The starting design was a nanobody (VHH) modelled against a YqaI-like protein from Paenibacillaceae, which it met with all three CDR loops and part of its framework. The structures and effects described here are unverified predictions, computed rather than measured.

Target sequence: MSVKIAIVEKKLSGEMKTIHEAIWNDTQISALDHANYLLVDGQEYEMLEGRLNVNSGLLEILVAAVIEDRETNKTEAD

Starting binder sequence: DVQLVESGGGLVQAGGSLRLSCAASGFTSDNYSSFWGRQAPGKGREWVSGIYFPDGRIAYASSVKGRFTISRDNAKNTLYLQMNNLKPEDTALYYCARREKPPGNIFMKEYWGQGTQVTVSS

Predicted complex (target, then binder):
């Protein structure tokens, strides 16, 4: 079974932009249960919600960008 | 009842500094990302800086990098933004936010505070 998917970036402004489209099989869909982030062209995104368009069969996965600091693992602790 | 409350905004001259705080209460998850956004009058909200789950990576918008420092005090459930060398273009309502992943759910829940006003005069 295959599903048309779109990864849709939701900006803080409310603007939405499709950043990836694909057809996924059941294994690829199931892998989402094990992901904290999606990587699209090297950029990490947090998953916000899924929207299924019942007319087109398109599954939209709405995401927000994580802007990486190139300096690794900086965490302020007490 | 979950809550995020920002404080520390005010009026400051260009070149000055402010430290914003965001007190979090009622949250029970340790699996969360925290960030600051801001909204200038007549403009859309823009991302400023964040600390991201699970490894605590820190990132800044290019417009504030080198001037702003984000930090978190986990014992006090408080997020901070130290803002140095402030410019008139930093004038905005500053919001803190949290995204957390509920157990058994692949999607993050997003929470916002009410905002604290920062006004930078030239």
């Amino acid at each position: 079974m295959s599903v048309k998917i779109a990864i849709v970036e939701k900006k803080l402004s409310g603007e939405m932009k499709t950043i990836h489209e694909a057809i996924w099989n059941d294994t690829q869909i199931s892998a989402l249960d094990h992901a904290n982030y999606l990587l699209v062209d090297g950029q990490e995104y947090e998953m916000l919600e899924g929207r299924l368009n019942v007319n087109s069969g398109l599954l939209e996965i709405l995401v927000a960008a994580v802007i990486e600091d190139r300096e690794t693992n900086k965490t302020e602790a007490d | 009842d979950v809550q995020l409350v920002e404080s520390g905004g005010g009026l400051v001259q260009a070149g000055g500094s402010l430290r914003l705080s965001c007190a979090a209460s009622g949250f029970t998850s340790d699996n969360y990302s925290s960030f600051w956004g801001r909204q200038a009058p007549g403009k859309g909200r823009e991302w400023v800086s964040g600390i991201y789950f699970p490894d605590g990576r820190i990132a800044y918008a290019s417009s504030v990098k080198g001037r702003f420092t984000i930090s978190r005090d986990n014992a006090k459930n408080t997020l901070y933004l130290q803002m140095n060398n402030l410019k008139p273009e930093d004038t905005a309502l500053y919001y803190c936010a949290r995204r957390e992943k509920p157990p058994g759910n692949i999607f993050m829940k997003e929470y916002w505070g009410q905002g604290t006003q920062v006004t930078v005069s030239s």

Residues are numbered sequentially along each chain, not by an antibody scheme. The binder's CDR3 lay along a target strand: F107 rested on target M47, L48, E49 and G50, while M108 paired its backbone with that of target M47. Target E46 formed a salt bridge with binder R99 and a hydrogen bond with binder S33, in CDR1. CDR2 reached target Y37, E44 and the loop from V66 to E68, and binder F35, R45, W47 and W112 gathered around target L12.

With A59S in place in the binder's CDR2, predicted binding was about the same as for the starting design. The alanine lay against target I67 and E68, and the serine kept the I67 contact. A small added hydroxyl appeared to be tolerated without offering anything useful. The starting design remained the parent sequence, meaning the best design so far, on which each mutant was built.

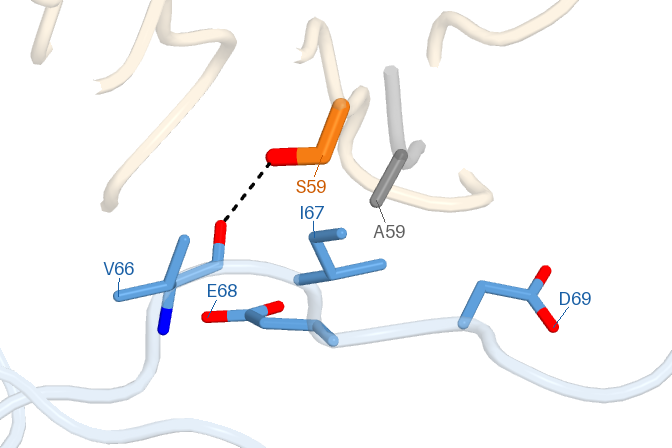
Binder substitution A59S beside target V66, I67, E68 and D69, with the old side chain in gray, the new one in orange and target residues in blue. Dashes in these pictures mark polar contacts in a single prediction; the text counts only contacts that most of the models share.

When R99S was made in CDR3, the binder was expected to bind the target worse. Arginine had formed a salt bridge with target E46, whereas the serine mutant could not be placed with confidence. Serine is short and uncharged, so loss of that pairing was the likely cost. The parent sequence kept R99.

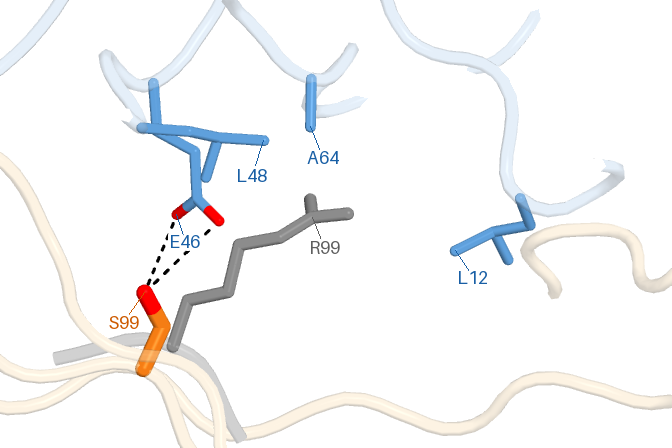
Binder substitution R99S with target L12, E46, L48 and A64.

The CDR3 substitution M108F in the binder was predicted to strengthen binding. Like methionine, phenylalanine leaned on target E46 and made a backbone hydrogen bond to target M47. The contacts were unchanged and so did not explain the gain, although a less flexible hydrophobic side chain may lose less freedom on binding. M108F was carried forward.

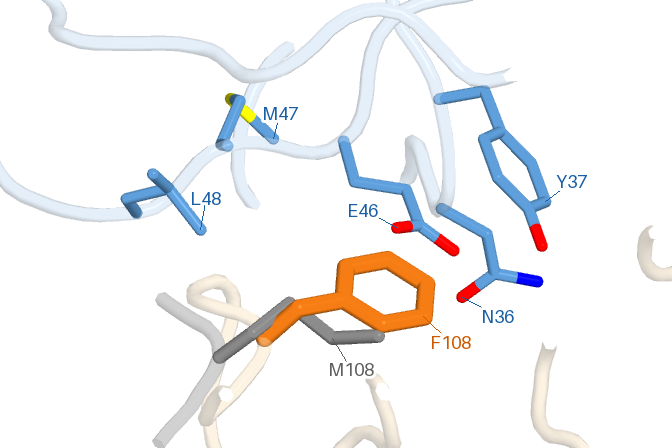
Binder substitution M108F among target N36, Y37, E46, M47 and L48.

The R99L mutant's affinity was estimated to be far lower than that of the parent sequence. Binder R99 had both lain against target E46 and paired with its charge, and with leucine no reliable arrangement emerged. Leucine offers hydrocarbon but nothing to complement a carboxylate, which suggested, as serine had, that the positive charge mattered. The substitution was dropped.

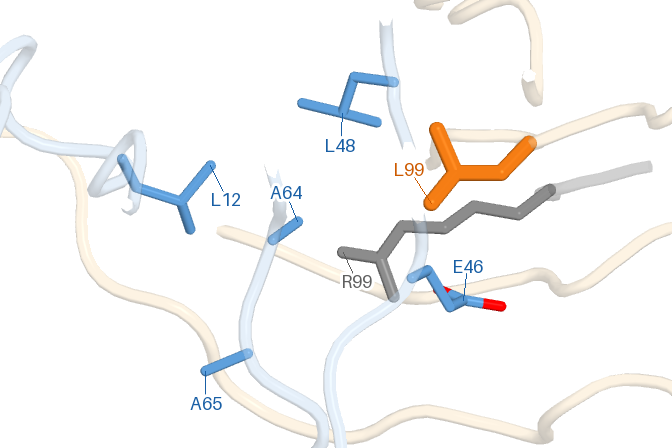
Binder substitution R99L with target L12, E46, L48, A64 and A65.

The modelled interaction of the F107N mutant lost strength against the parent sequence. The binder's phenylalanine had covered the target strand from M47 to G50, while the asparagine's placement was uncertain. A glycine such as target G50 leaves the backbone exposed, and a flat ring probably covered that surface better than a small amide could. F107 stayed.

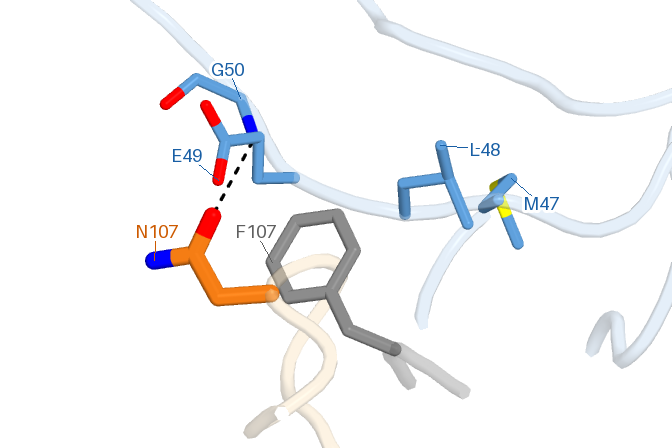
Binder substitution F107N over target M47, L48, E49 and G50.

With F107R in the binder, predicted binding was weaker than for the parent sequence. Arginine could in principle pair with target E49, on the stretch the ring had covered, but the model gave no dependable geometry to support that. An opposite charge nearby seemed insufficient to replace the ring, and the mutant was set aside.

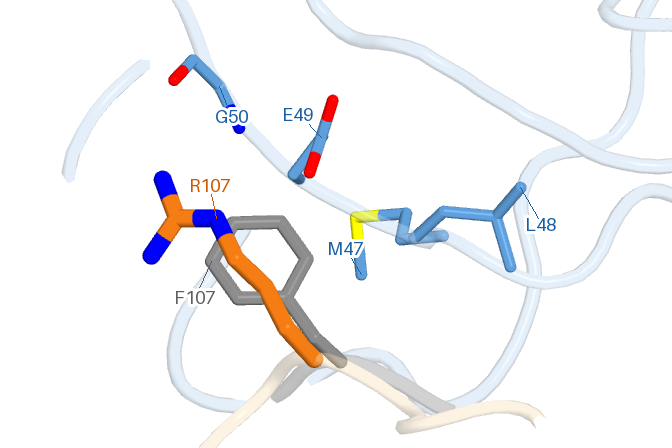
Binder substitution F107R beside the target strand from M47 to G50.

When F107I was made, the binder was expected to bind less well. The ring's contact with target M47 through G50 gave way to an unsettled placement. Isoleucine is hydrophobic but branches close to the backbone and has no flat face, so shape appeared to matter here along with hydrophobicity. The parent sequence was unchanged.

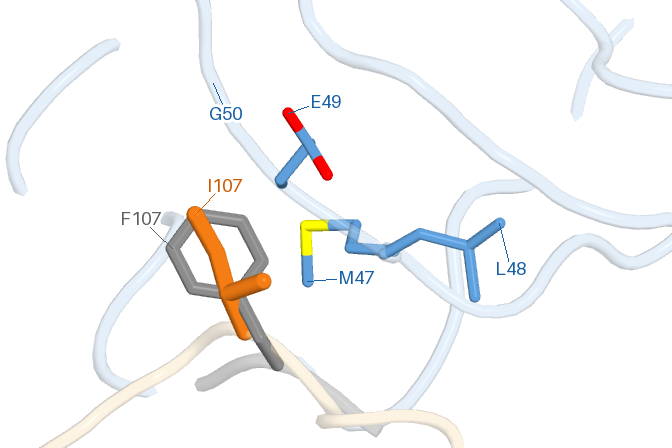
Binder substitution F107I with target M47, L48, E49 and G50.

In the binder's CDR2, A59G was predicted to strengthen binding. Alanine had rested on target I67, which glycine only grazed, so direct contact did not account for the improvement. Removing the methyl group may have let the backbone or the neighbouring target loop settle more comfortably, a freedom serine would not have offered. A59G joined M108F in the parent sequence.

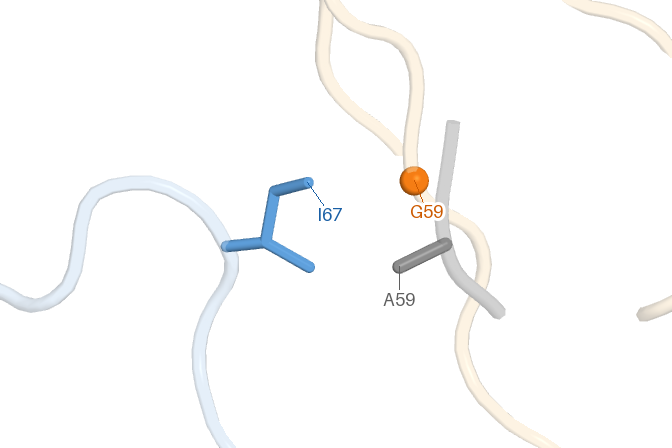
Binder substitution A59G next to target I67.

The F107E mutant's affinity was estimated to be lower than that of the parent sequence. Where the binder's ring had spanned target M47 to G50, glutamate touched only M47. Besides covering less of the strand, it brought a negative charge near target E49, which may have added to the penalty. It was not kept.

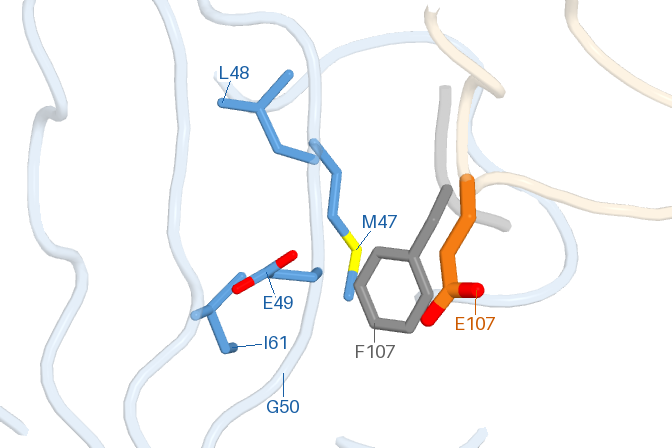
Binder substitution F107E with target M47 to G50 and I61.

The computed interaction of the F107Q mutant lost strength relative to the parent sequence. Glutamine retained only target E49 from the ring's footprint, and the binder shifted. Binder Y52 moved its hydrogen bond from the backbone of target V66 to that of I67, binder R57 gained a salt bridge to target E68, and binder K65 met target D69. Meanwhile, binder W47 left target E68 and binder P54 left target Y37. The new contacts apparently did not repay the losses, and F107 was retained.

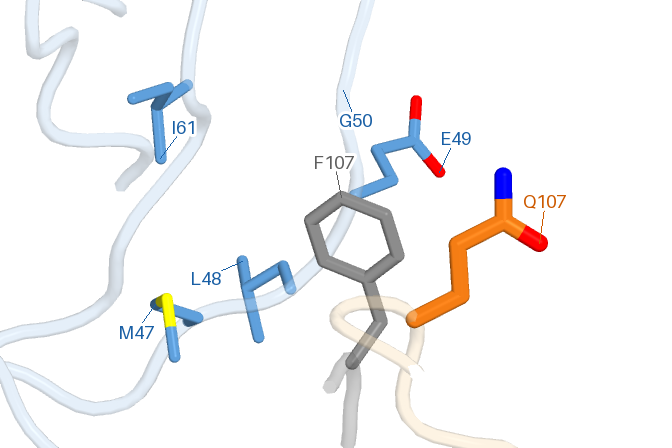
Binder substitution F107Q beside target M47, L48, E49, G50 and I61.

With F35Y in place in the binder's CDR1, predicted binding was weaker than for the parent sequence. Phenylalanine had belonged to the cluster around target L12, but tyrosine made no lasting contact with the target. Its extra hydroxyl needs room and a hydrogen-bonding partner, and this largely nonpolar spot may have supplied neither. The parent sequence kept F35.

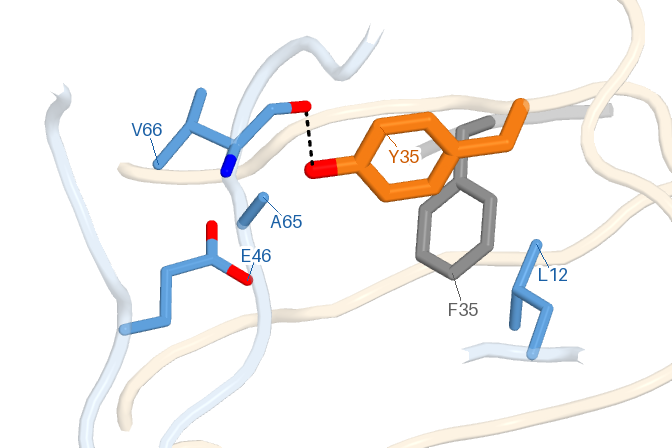
Binder substitution F35Y with target L12, E46, A65 and V66.

When R57V was made in CDR2, the binder was expected to bind about equally well. Arginine's salt bridge to target E44 disappeared and valine merely brushed target I67, while binder F108 picked up contact with target Y37. That gain may have offset the loss, or the salt bridge may have been worth little in this setting. Without a clear advantage, valine was not adopted.

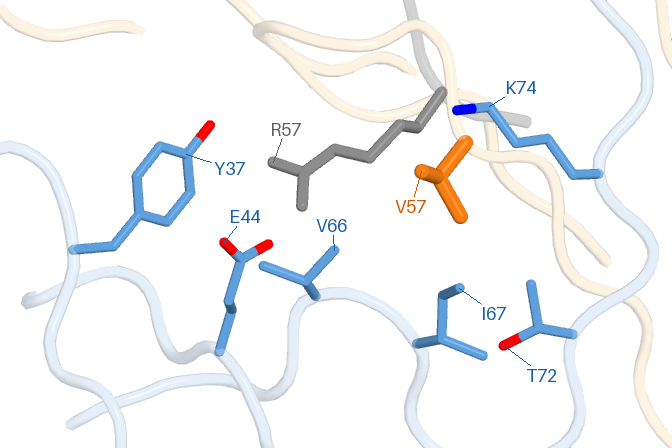
Binder substitution R57V with nearby target residues including Y37, E44, V66 and I67.

The CDR3 substitution F108L in the binder was predicted to strengthen binding. Leucine preserved both the contact with target E46 and the backbone hydrogen bond to target M47, and the differences lay elsewhere. Binder R57 now lay against target E68 and formed a salt bridge with it, and binder Y52 switched its hydrogen bond from the backbone of target V66 to that of I67. Binder W47 and P54 parted from target E68 and Y37, respectively.

A compact hydrophobic side chain may have allowed a better overall seating. Much the same rearrangement had accompanied F107Q, however, so these contacts alone did not guarantee a gain. L108 replaced F108 in the parent sequence.

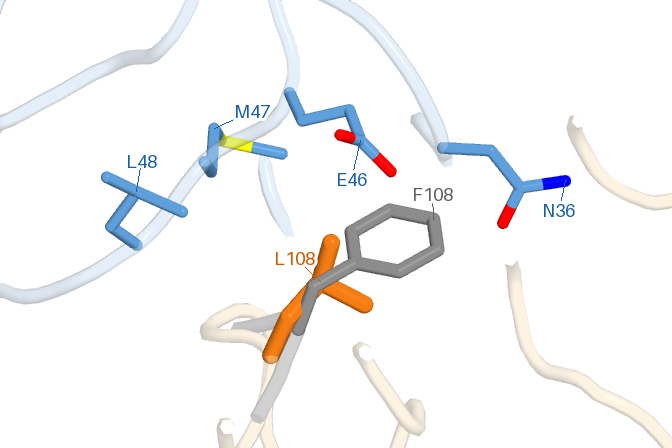
Binder substitution F108L among target N36, E46, M47 and L48.

The F107S mutant's affinity was estimated to be far below that of the parent sequence. Of the target stretch from M47 to G50, serine reached only E49. Binder L108 also moved, settling against target M47 and L48 and transferring its backbone hydrogen bond from M47 to L48. This suggested that a large side chain at binder position 107 helped hold CDR3 in register with the strand. The substitution was discarded.

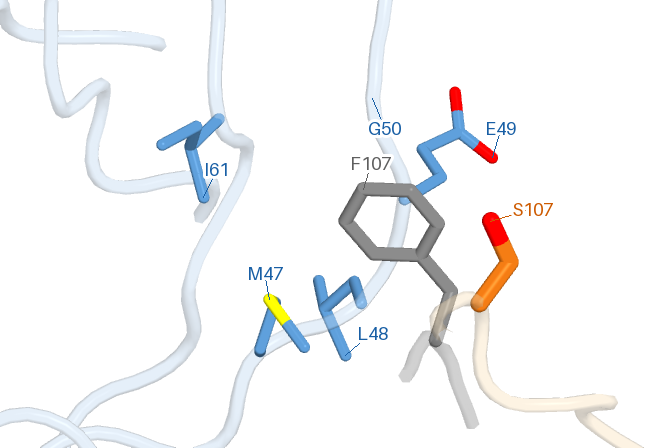
Binder substitution F107S with target M47 to G50 and I61.

The modelled interaction of the S33F mutant lost a great deal of strength against the parent sequence. In the binder's CDR1, serine had donated a hydrogen bond to target E46, and the phenylalanine mutant had no trustworthy placement. A phenyl ring cannot supply that bond and was probably too bulky for the space. S33 stayed.

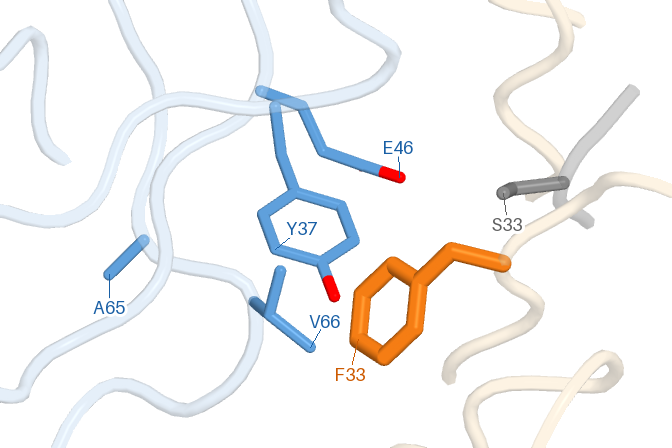
Binder substitution S33F with target Y37, E46, A65 and V66.

With S33H in the binder, predicted binding was far weaker than for the parent sequence. Histidine still hydrogen-bonded to target E46, but binder Y52 lost contact with that glutamate, and binder F53 lost its backbone hydrogen bond with target Y37. Taken with S33F, this pointed to size: a larger residue could preserve its own bond while disturbing its neighbours. Serine was again retained.

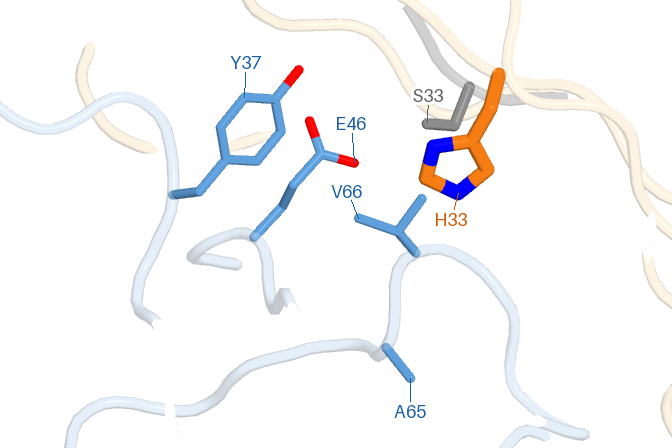
Binder substitution S33H beside target Y37, E46, A65 and V66.

When P102R was made in CDR3, the binder was expected to bind the target better. Neither proline nor arginine touched the target consistently, so the contacts offered no explanation. Releasing proline's backbone constraint might have helped the loop, or an added positive charge might have suited this acidic target from a distance. P102R entered the parent sequence alongside G59 and L108.

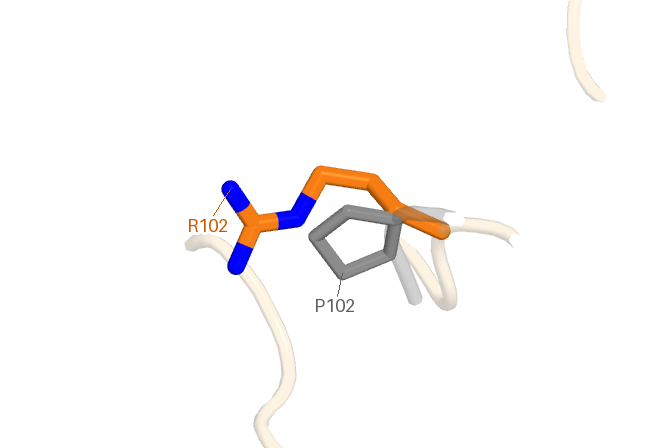
Binder substitution P102R, with no target residue close enough to be drawn.

The R57N mutant's affinity was estimated to be much lower than that of the parent sequence. Binder R57 had bridged to target E44 and E68 and rested along E68, whereas asparagine only skimmed target I67. Binder F53 also lost touch with target N36. Valine had been tolerated here, but in a parent sequence lacking the E68 salt bridge, so the arginine may have grown more important since. Differences between valine and asparagine could also have contributed. R57 was kept.

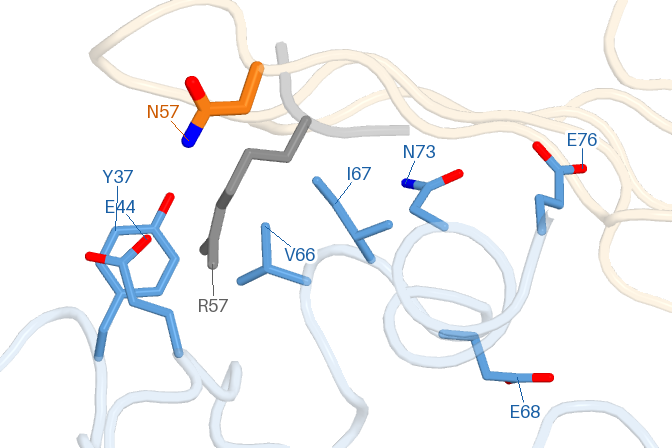
Binder substitution R57N with nearby target residues including Y37, E44, I67 and E68.

The computed interaction of the G56L mutant lost strength against the parent sequence. Neither residue at this binder CDR2 position held a stable contact with the target, leaving the result unexplained at the interface. Glycine can adopt backbone angles that leucine cannot easily reach, so the loop's shape may have suffered. The substitution was not carried forward.

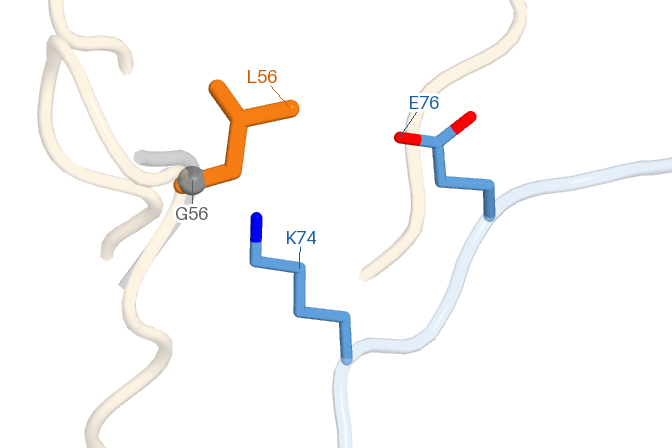
Binder substitution G56L near target K74 and E76.

The best design overall carried A59G, P102R and M108L, the last reached by way of phenylalanine. It was predicted to bind far better than the starting design, and its interface was modelled with confidence.

Final binder sequence: DVQLVESGGGLVQAGGSLRLSCAASGFTSDNYSSFWGRQAPGKGREWVSGIYFPDGRIGYASSVKGRFTISRDNAKNTLYLQMNNLKPEDTALYYCARREKRPGNIFLKEYWGQGTQVTVSS

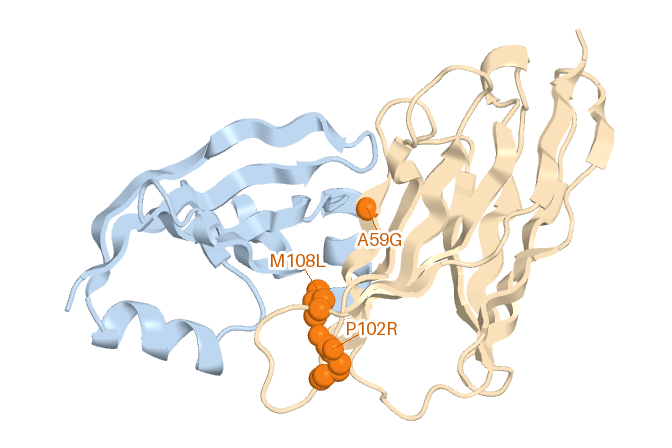
The whole final complex, with the target in pale blue, the binder in pale orange and side chains that differ from the start as orange spheres.

The predictions favored a binder that engaged the target strand from E46 to G50 closely. On the binder, that meant phenylalanine at 107 to cover the strand, arginine at 99 to pair with target E46, and a small hydrogen-bonding serine at 33 to meet the same glutamate. At binder position 108, whose backbone paired with target M47, leucine was the preferred hydrophobic side chain. Around this core, the model favored binder F35 against target L12 and, once L108 was present, binder R57 reaching target E44 and E68. It also preferred glycine at binder positions 56 and 59 and arginine at 102, despite little or no direct contact.

The binder changes to avoid, on these predictions, were bulky residues at 33, loss of the arginine at 99, and polar, charged or branched aliphatic replacements for the ring at 107, along with tyrosine at 35, leucine at 56 and asparagine at 57.